Shaping a minibinder against RPC9

An arginine stands out from a largely hydrophobic, mostly helical patch on the target, DNA-directed RNA polymerase III subunit RPC9 from Araneoidea. The binder is a helical protein of 69 residues. Nothing here is measured: the structures are computed, and every verdict on binding is inferred from them.

The target sequence: MHPDATDPYAQIKNELINRSGESSQQEIRKLLSGEELGSRKPSELLRNMKRHAESLNVDNKLMTKLFLQHLPSSVQTILAAVSDLTLDKAADIADRILEVSPSPIETFSVSNKKEQP

The starting binder: SSEEIEALIERVLVVLDLVKAGGRRKAIDRIRRVLPIVERMIKTDPKYRKALYPIKRFLEQILFRLENN

Co-folded model of the target and the binder:
């Protein structure tokens, strides 16, 4: 019988792998969260994130989540609604949206000083 | 539906192409045809409202800029 339920060494190894995996996710989040969109195109940001993640074997789902987090929330919401969207296609669409309206979030920001007489 | 959202995104991409090409009047005309579609989808498809409202706001911002510049 070779059940993983009765093998204490397998259980210990799984716990160490899980802990190591969580630490790796935190390091990946730190490295990739340090990228900022700035004045760059989303596709340029994505290429830089891919370069930094190259040796880290980042899961595609995690890469997508981290990439979208750098985009304005309205763009994130639009892209999340499209099924079968590859990461590269998402970056292309984001590029095109921001090229036309680079600060959609900024327009809601009240610069407001109601200057009254 | 998911298919309706994807079709709407393609229509938005056409608008973006027109704006990039400097086709101001064509872009205005296209947005004015697309906005009613978005508004109808907001009313009839509550599942996608989270994505539809940002699309509507985005198109309205482009339209405002094109008409007031």

That arginine, Arg96, lies among the target's Ile93, Ile97, Glu99 and Val100. The site also takes in a helix bearing Ser74, Thr77, Ile78 and Ala81, followed by the loop residues Val82 and Ser83. The binder meets it with helices 1 and 3. Each mutant is compared with the parent, meaning the best design so far, and every swap is in the binder.

1. What does Asp17Tyr do in helix 1? It is predicted to weaken binding. Asp17 forms a salt bridge with the target's Arg96, whereas the tyrosine mutant cannot be placed on the target with confidence. An aromatic ring can stack against arginine, but here it seems a poor substitute for a negative charge. The starting design remains the parent.

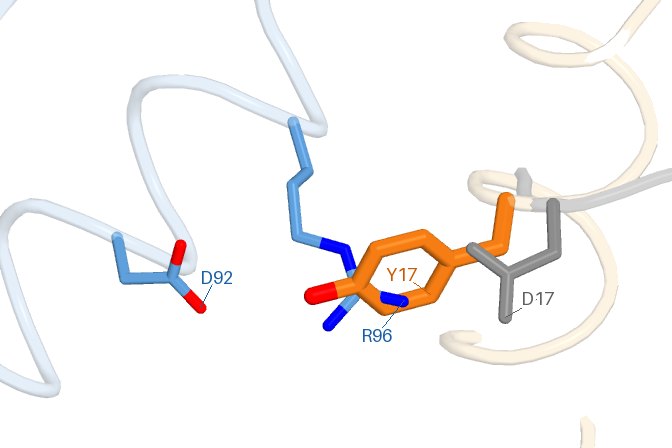
Asp17Tyr is overlaid on the parent's pose near Asp92 and Arg96, with the old side chain gray, the new one orange and target residues blue. Only one of the repeated predictions is pictured each time, with dashes for its possible hydrogen bonds; the text counts only contacts that most of the models share.

2. How does Asp17Leu fare at the same position? Predicted affinity falls, again without a reliable pose, and the parent stays. Leucine is close to aspartate in shape but cannot pair with the target's Arg96. Both replacements remove the charge, which suggests that the salt bridge matters.

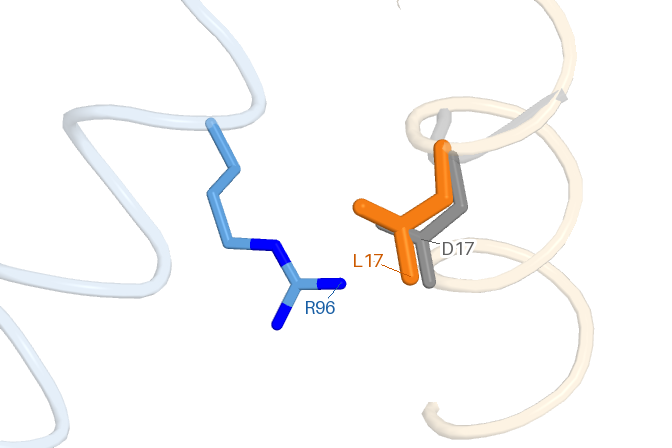
Asp17Leu is overlaid on the parent's pose beside Arg96.

3. What comes of Leu13Phe/Ile55Thr? The pair is predicted to diminish binding and is dropped. Leu13 in helix 1 rests against the target's Ile93 and Arg96, and Ile55 in helix 3 against Ile78. The mutant's placement is uncertain. A bulkier ring could crowd the first site and a small polar group could underfill the second, but the effects cannot be separated.

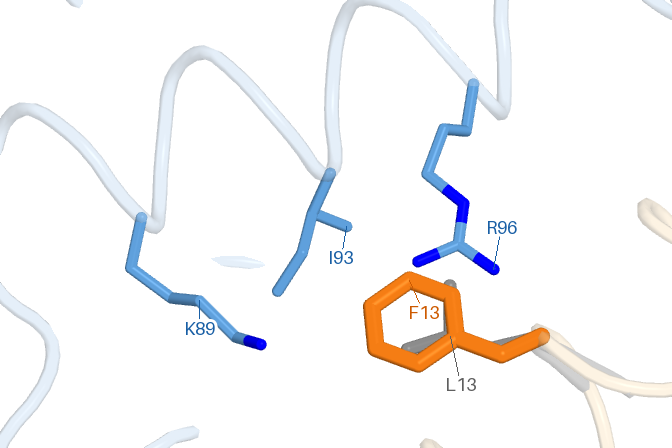
Leu13Phe is overlaid on the parent's pose near Lys89, Ile93 and Arg96.

4. And Leu13Gln alone? This is predicted to weaken binding, so the leucine stays. No dependable complex emerges. Glutamine brings a polar amide to a spot where leucine covers the target's Ile93 and touches Arg96, a surface that probably prefers hydrocarbon.

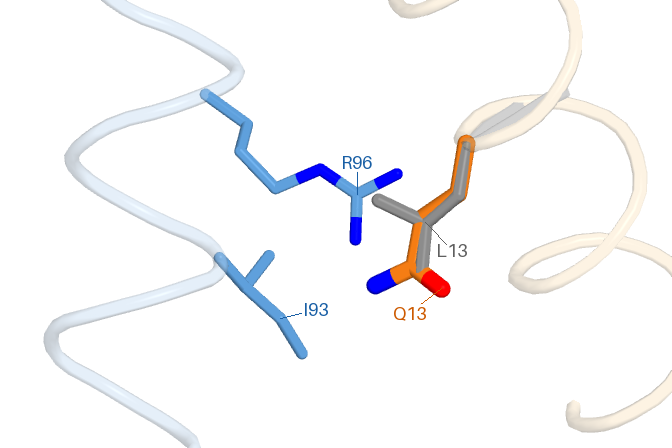
Leu13Gln is overlaid on the parent's pose by Ile93 and Arg96.

5. What happens with Leu16Val/Ile55Ala? Predicted affinity drops and the mutant is set aside. Leu16 in helix 1 nestles among the target's Arg96, Ile97 and Val100, while Ile55 covers Ile78. Both swaps shorten a hydrophobic side chain and may leave gaps, though with no settled pose neither can be singled out.

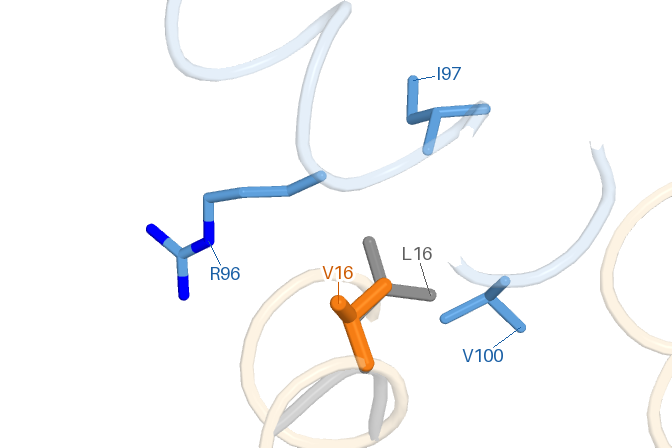
Leu16Val is overlaid on the parent's pose among Arg96, Ile97 and Val100.

6. Where does Ile5Lys/Ile55Pro lead? It is predicted to diminish binding, leaving the parent unchanged. Ile5 in helix 1 touches the target's Ala81 and Ile55 touches Ile78, but the mutant's contacts cannot be read reliably. Lysine adds charge at a nonpolar contact, and proline can kink helix 3; either might be responsible.

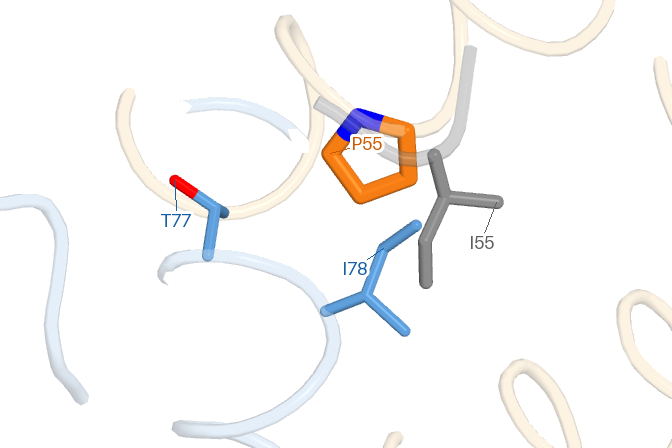
Ile55Pro is shown with Thr77 and Ile78.

7. What is the effect of Glu6Asp in helix 1? It is predicted to boost binding, and the mutant becomes the parent. Glu6 lies against the target's Val82 and hydrogen-bonds to Ser83, including its backbone. Asp6 gives up the Val82 contact but keeps the bonding to Ser83. The shorter side chain may hold the same acidic group in place with less flexibility to lose.

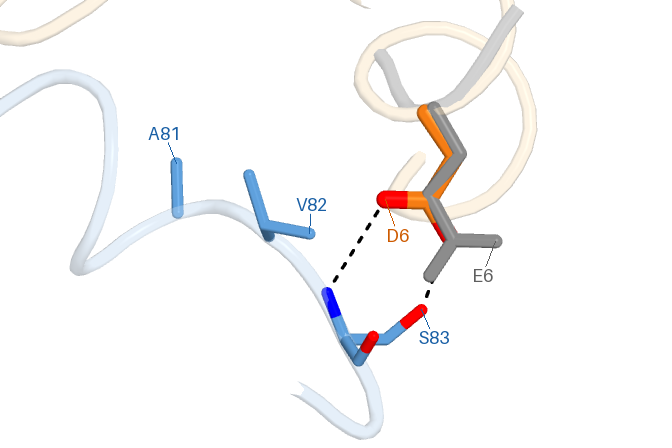
Glu6Asp is shown with Ala81, Val82 and Ser83.

8. How does Lys20Met compare? Predicted affinity falls sharply, and the lysine is kept. Lys20 in helix 1 lies along the target's Glu99 and forms a salt bridge with it; the methionine mutant finds no trustworthy pose. Methionine is similarly long and flexible but neutral, so the missing positive charge is the likely cause.

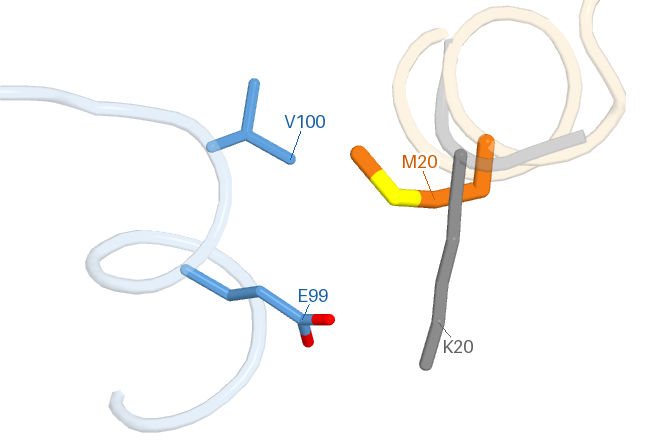
Lys20Met is overlaid on the parent's pose near Glu99 and Val100.

9. What follows from Ile55Ala/Arg65Lys, both in helix 3? Together they are predicted to weaken binding greatly and are not kept. In this parent, Ile55 meets the target's Ile78, while Arg65 hydrogen-bonds to the backbone of Val100 and leans on Pro102. The mutant's position is unresolved. Alanine offers less surface, and lysine keeps the charge but lacks arginine's broad hydrogen-bonding head, so both could contribute.

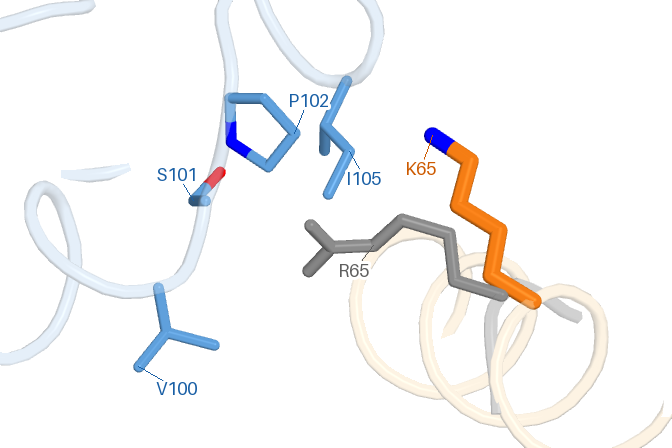
Arg65Lys is overlaid on the parent's pose near Val100, Ser101 and Pro102.

10. What about Asp6Ala/Ile9Pro? A large fall in affinity is predicted, with no credible pose, and the parent stands. Alanine cannot reproduce the side-chain hydrogen bonds from Asp6 to the target's Ser83. Proline replaces the isoleucine resting on Val82 and may also distort helix 1. Their separate shares are unknown.

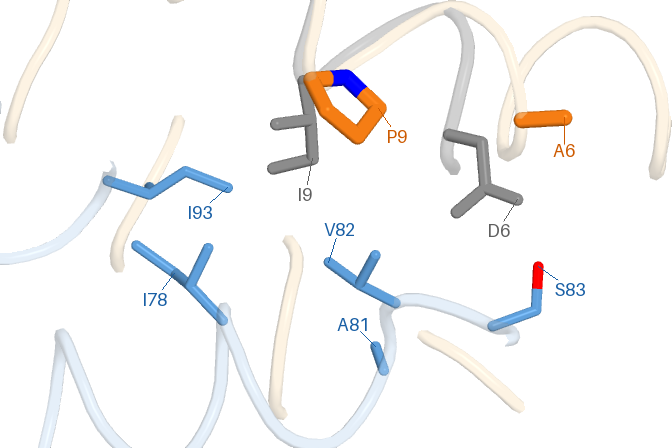
Asp6Ala/Ile9Pro is overlaid on the parent's pose near Ala81, Val82 and Ser83.

11. What does Glu3Arg/Asp29Arg bring? The pair is predicted to strengthen binding, and both swaps pass into the new parent. Neither position 3 in helix 1 nor position 29 in helix 2 touches the target consistently, before or after, so contacts do not explain the gain. The binder becomes more positive, which might affect its fold or long-range attraction.

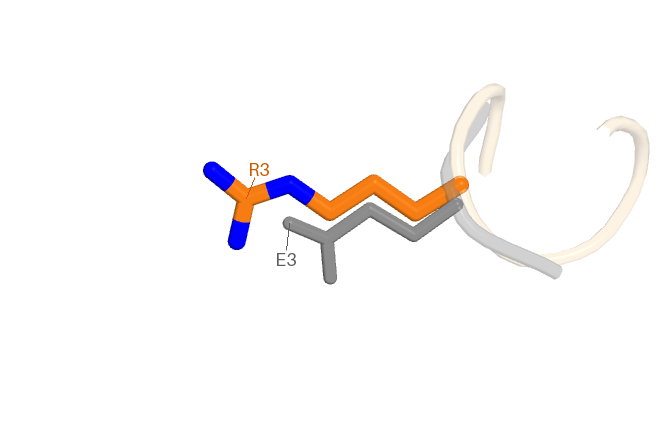
Glu3Arg is shown with the parent overlaid on the mutant's pose and no target residue close enough to draw.

12. How does Leu13Val/Leu16Phe turn out? It is predicted to diminish binding severely and is discarded. The leucines together cover the target's Ile93, Arg96, Ile97 and Val100, and the mutant has no convincing placement. Shrinking one while enlarging the other keeps the patch hydrophobic, which hints that shape matters too.

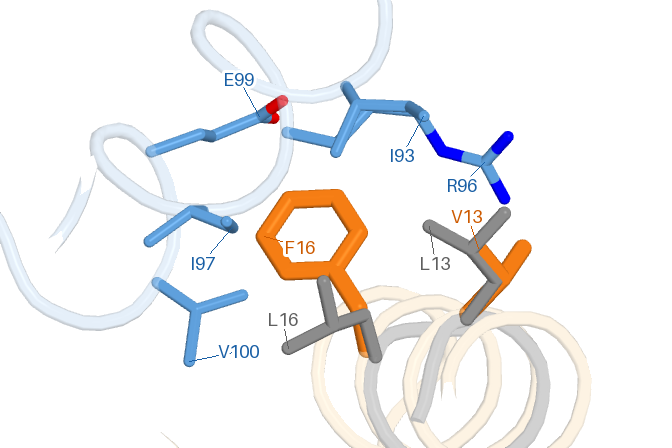
Leu13Val/Leu16Phe is overlaid on the parent's pose by Ile93, Arg96, Ile97 and Val100.

13. What is the result of Ile5Leu/Arg49Met? Predicted affinity drops steeply, so neither swap is retained. Ile5 sits against the target's Ala81, while Arg49 in helix 3 has no lasting target contact. The mutant's pose is uncertain. Altered branching at position 5 or lost charge at position 49 could matter, but the contacts do not account for so large a fall.

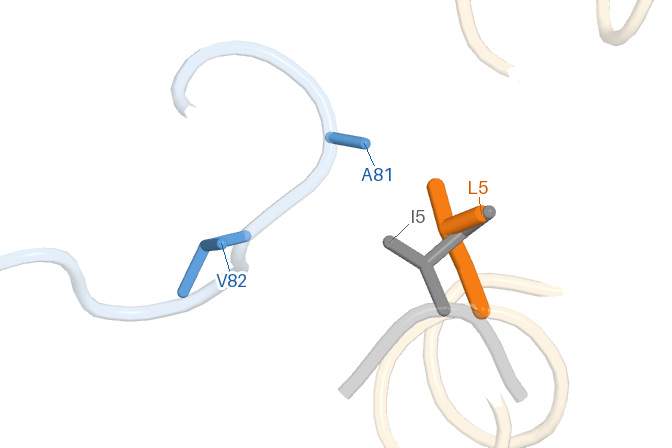
Ile5Leu is shown with Ala81 and Val82.

14. And Ile9Thr/Leu13Ile? This mutant is predicted to weaken binding markedly, and the parent carries on. Ile9 contacts the target's Val82, and Leu13 contacts Ile93 and Arg96; no reliable arrangement replaces these. Threonine adds polarity, and isoleucine moves the branch closer to the backbone, so either may spoil a close fit.

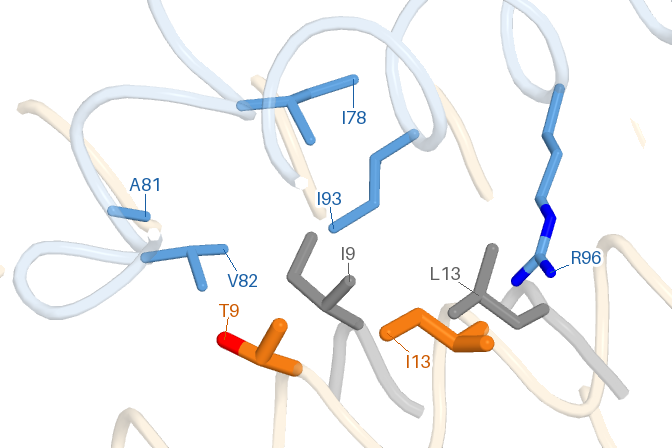
Ile9Thr/Leu13Ile is shown with Val82, Ile93 and Arg96.

15. What does Leu13Gln do in the present parent, with its Arg3, Asp6 and Arg29? Predicted affinity falls a long way, and the swap is again left behind. Leucine's contact with the target's Ile93 and Arg96 gives way to an ill-defined complex. Seeing this single swap cost in both backgrounds supports a nonpolar residue here.

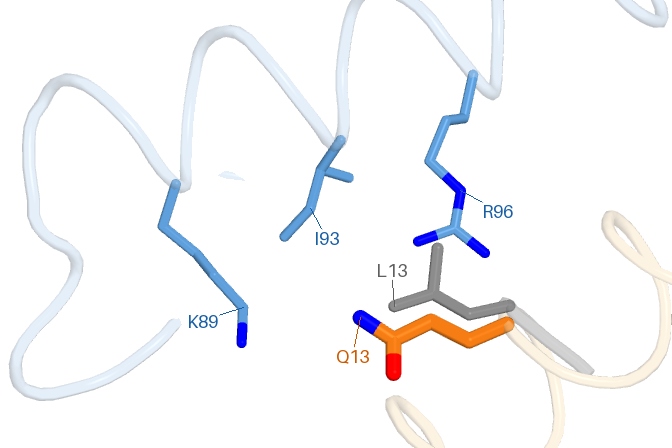
Leu13Gln is overlaid on the parent's pose near Lys89, Ile93 and Arg96.

16. What happens with Gln61Ser in helix 3? Predicted affinity is essentially unchanged, and the parent is retained. Gln61 only grazes the target's Ser101 and Pro104. In the mutant the binder shifts, and Ser61 meets Glu106. This position appears to be at the rim, where one light contact can replace another.

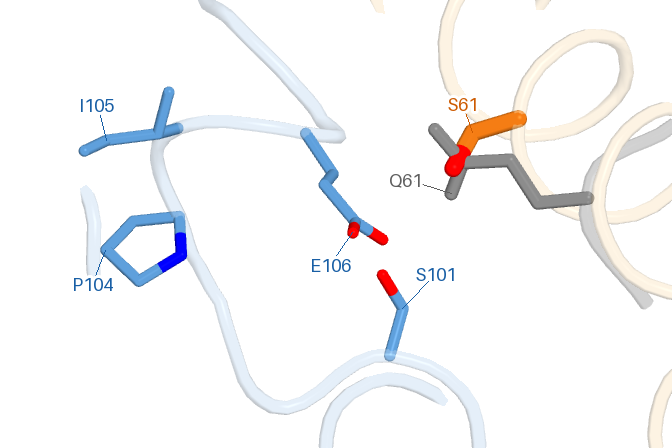
Gln61Ser is shown with Ser101, Pro104 and Glu106.

17. How does Phe58Lys in helix 3 fare? Binding is predicted to stay about level, so the phenylalanine remains. Phe58 lies against the target's Ile97 and Ser101. Lys58 still touches Ile97 and hydrogen-bonds to the backbone of Ile97 and Val100, while the binder's Lys50 gains a backbone-mediated hydrogen bond with Thr77. These polar contacts may offset the loss of the ring.

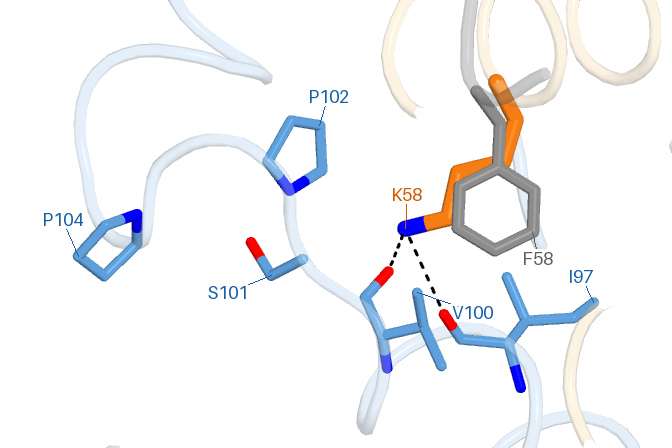
Phe58Lys is shown with Ile97, Val100 and Ser101.

18. What comes of Pro54Ala in helix 3? It is predicted to boost binding greatly, and this mutant takes over as parent. Pro54 contacts the target's Ser74 and Ile78, whereas Ala54 contacts Thr77 and Ile78. Alanine restores a backbone hydrogen-bond donor and favors helices, so it may steady helix 3 and seat it better against the target.

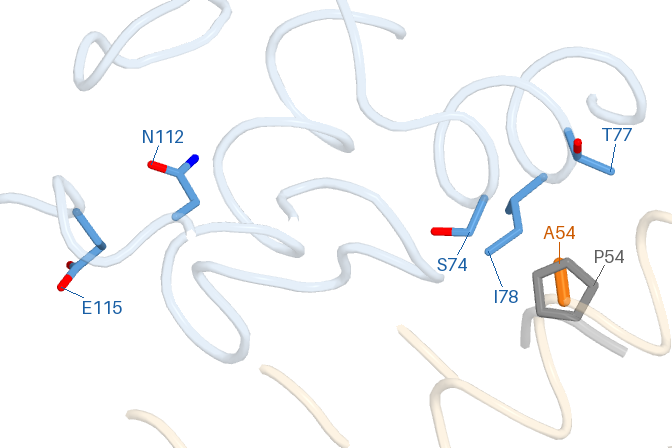
Pro54Ala is shown with Ser74, Thr77 and Ile78.

19. What does Asp6Glu/Ala51Glu do? Predicted affinity falls, and the parent is kept. Glu6 still touches and hydrogen-bonds to the target's Ser83 but loses the bond to its backbone. In helix 3, Glu51 extends alanine's contact with Thr77 to Ala80 and Ala81. The binder's Phe58 gains Ile78, but its Ala54 loses Ile78 and its Tyr48 loses Ala81. The fall agrees with the earlier preference for Asp6, though the larger, charged Glu51 may also displace its neighbors.

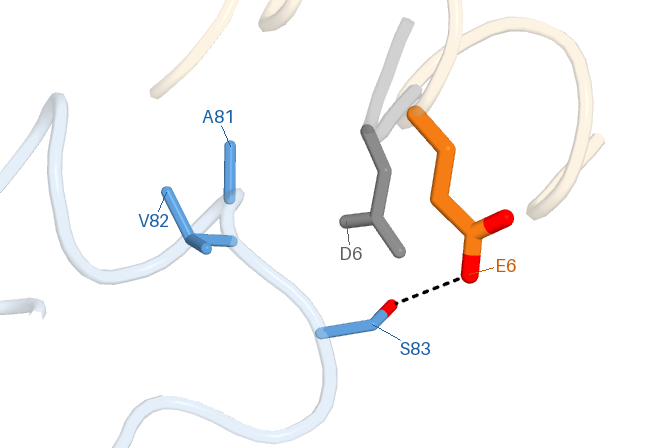
Asp6Glu is shown with Ala81, Val82 and Ser83.

The best design overall is mutant 18, which carries Glu3Arg/Glu6Asp/Asp29Arg/Pro54Ala. It has a confidently modelled interface and is predicted to bind far more strongly than the starting design.

Its sequence: SSREIDALIERVLVVLDLVKAGGRRKAIRRIRRVLPIVERMIKTDPKYRKALYAIKRFLEQILFRLENN

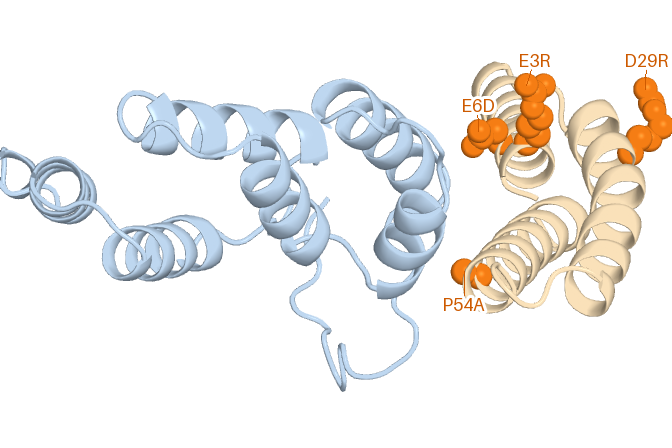
The final complex is shown with the target pale blue, the binder pale orange and the side chains that differ from the start as orange spheres.

So what does this target want from a binder? The predictions favor a hydrophobic face flanked by matched polar groups. On helix 1, that means an acid at position 17 for the target's Arg96, a positive side chain at 20 for Glu99, and aspartate at 6 for Ser83. Between them, Leu13 and Leu16 cover the patch from Ile93 to Val100, while Ile5 and Ile9 meet Ala81 and Val82. On helix 3, the predictions favor alanine over proline at 54, facing the target's Thr77 and Ile78, with Ala51 and Ile55 alongside. Position 58 accepts phenylalanine or lysine, and 61 accepts glutamine or serine. Arginines at 3 and 29 are favored as a pair, without steady contact.

The clearest things to avoid, by these predictions, are neutralizing either salt bridge and making position 13 polar. Reshaping the hydrophobic side chains at 5, 9, 16 and 55 or putting prolines into the helices also looks costly, although that evidence comes from combined swaps.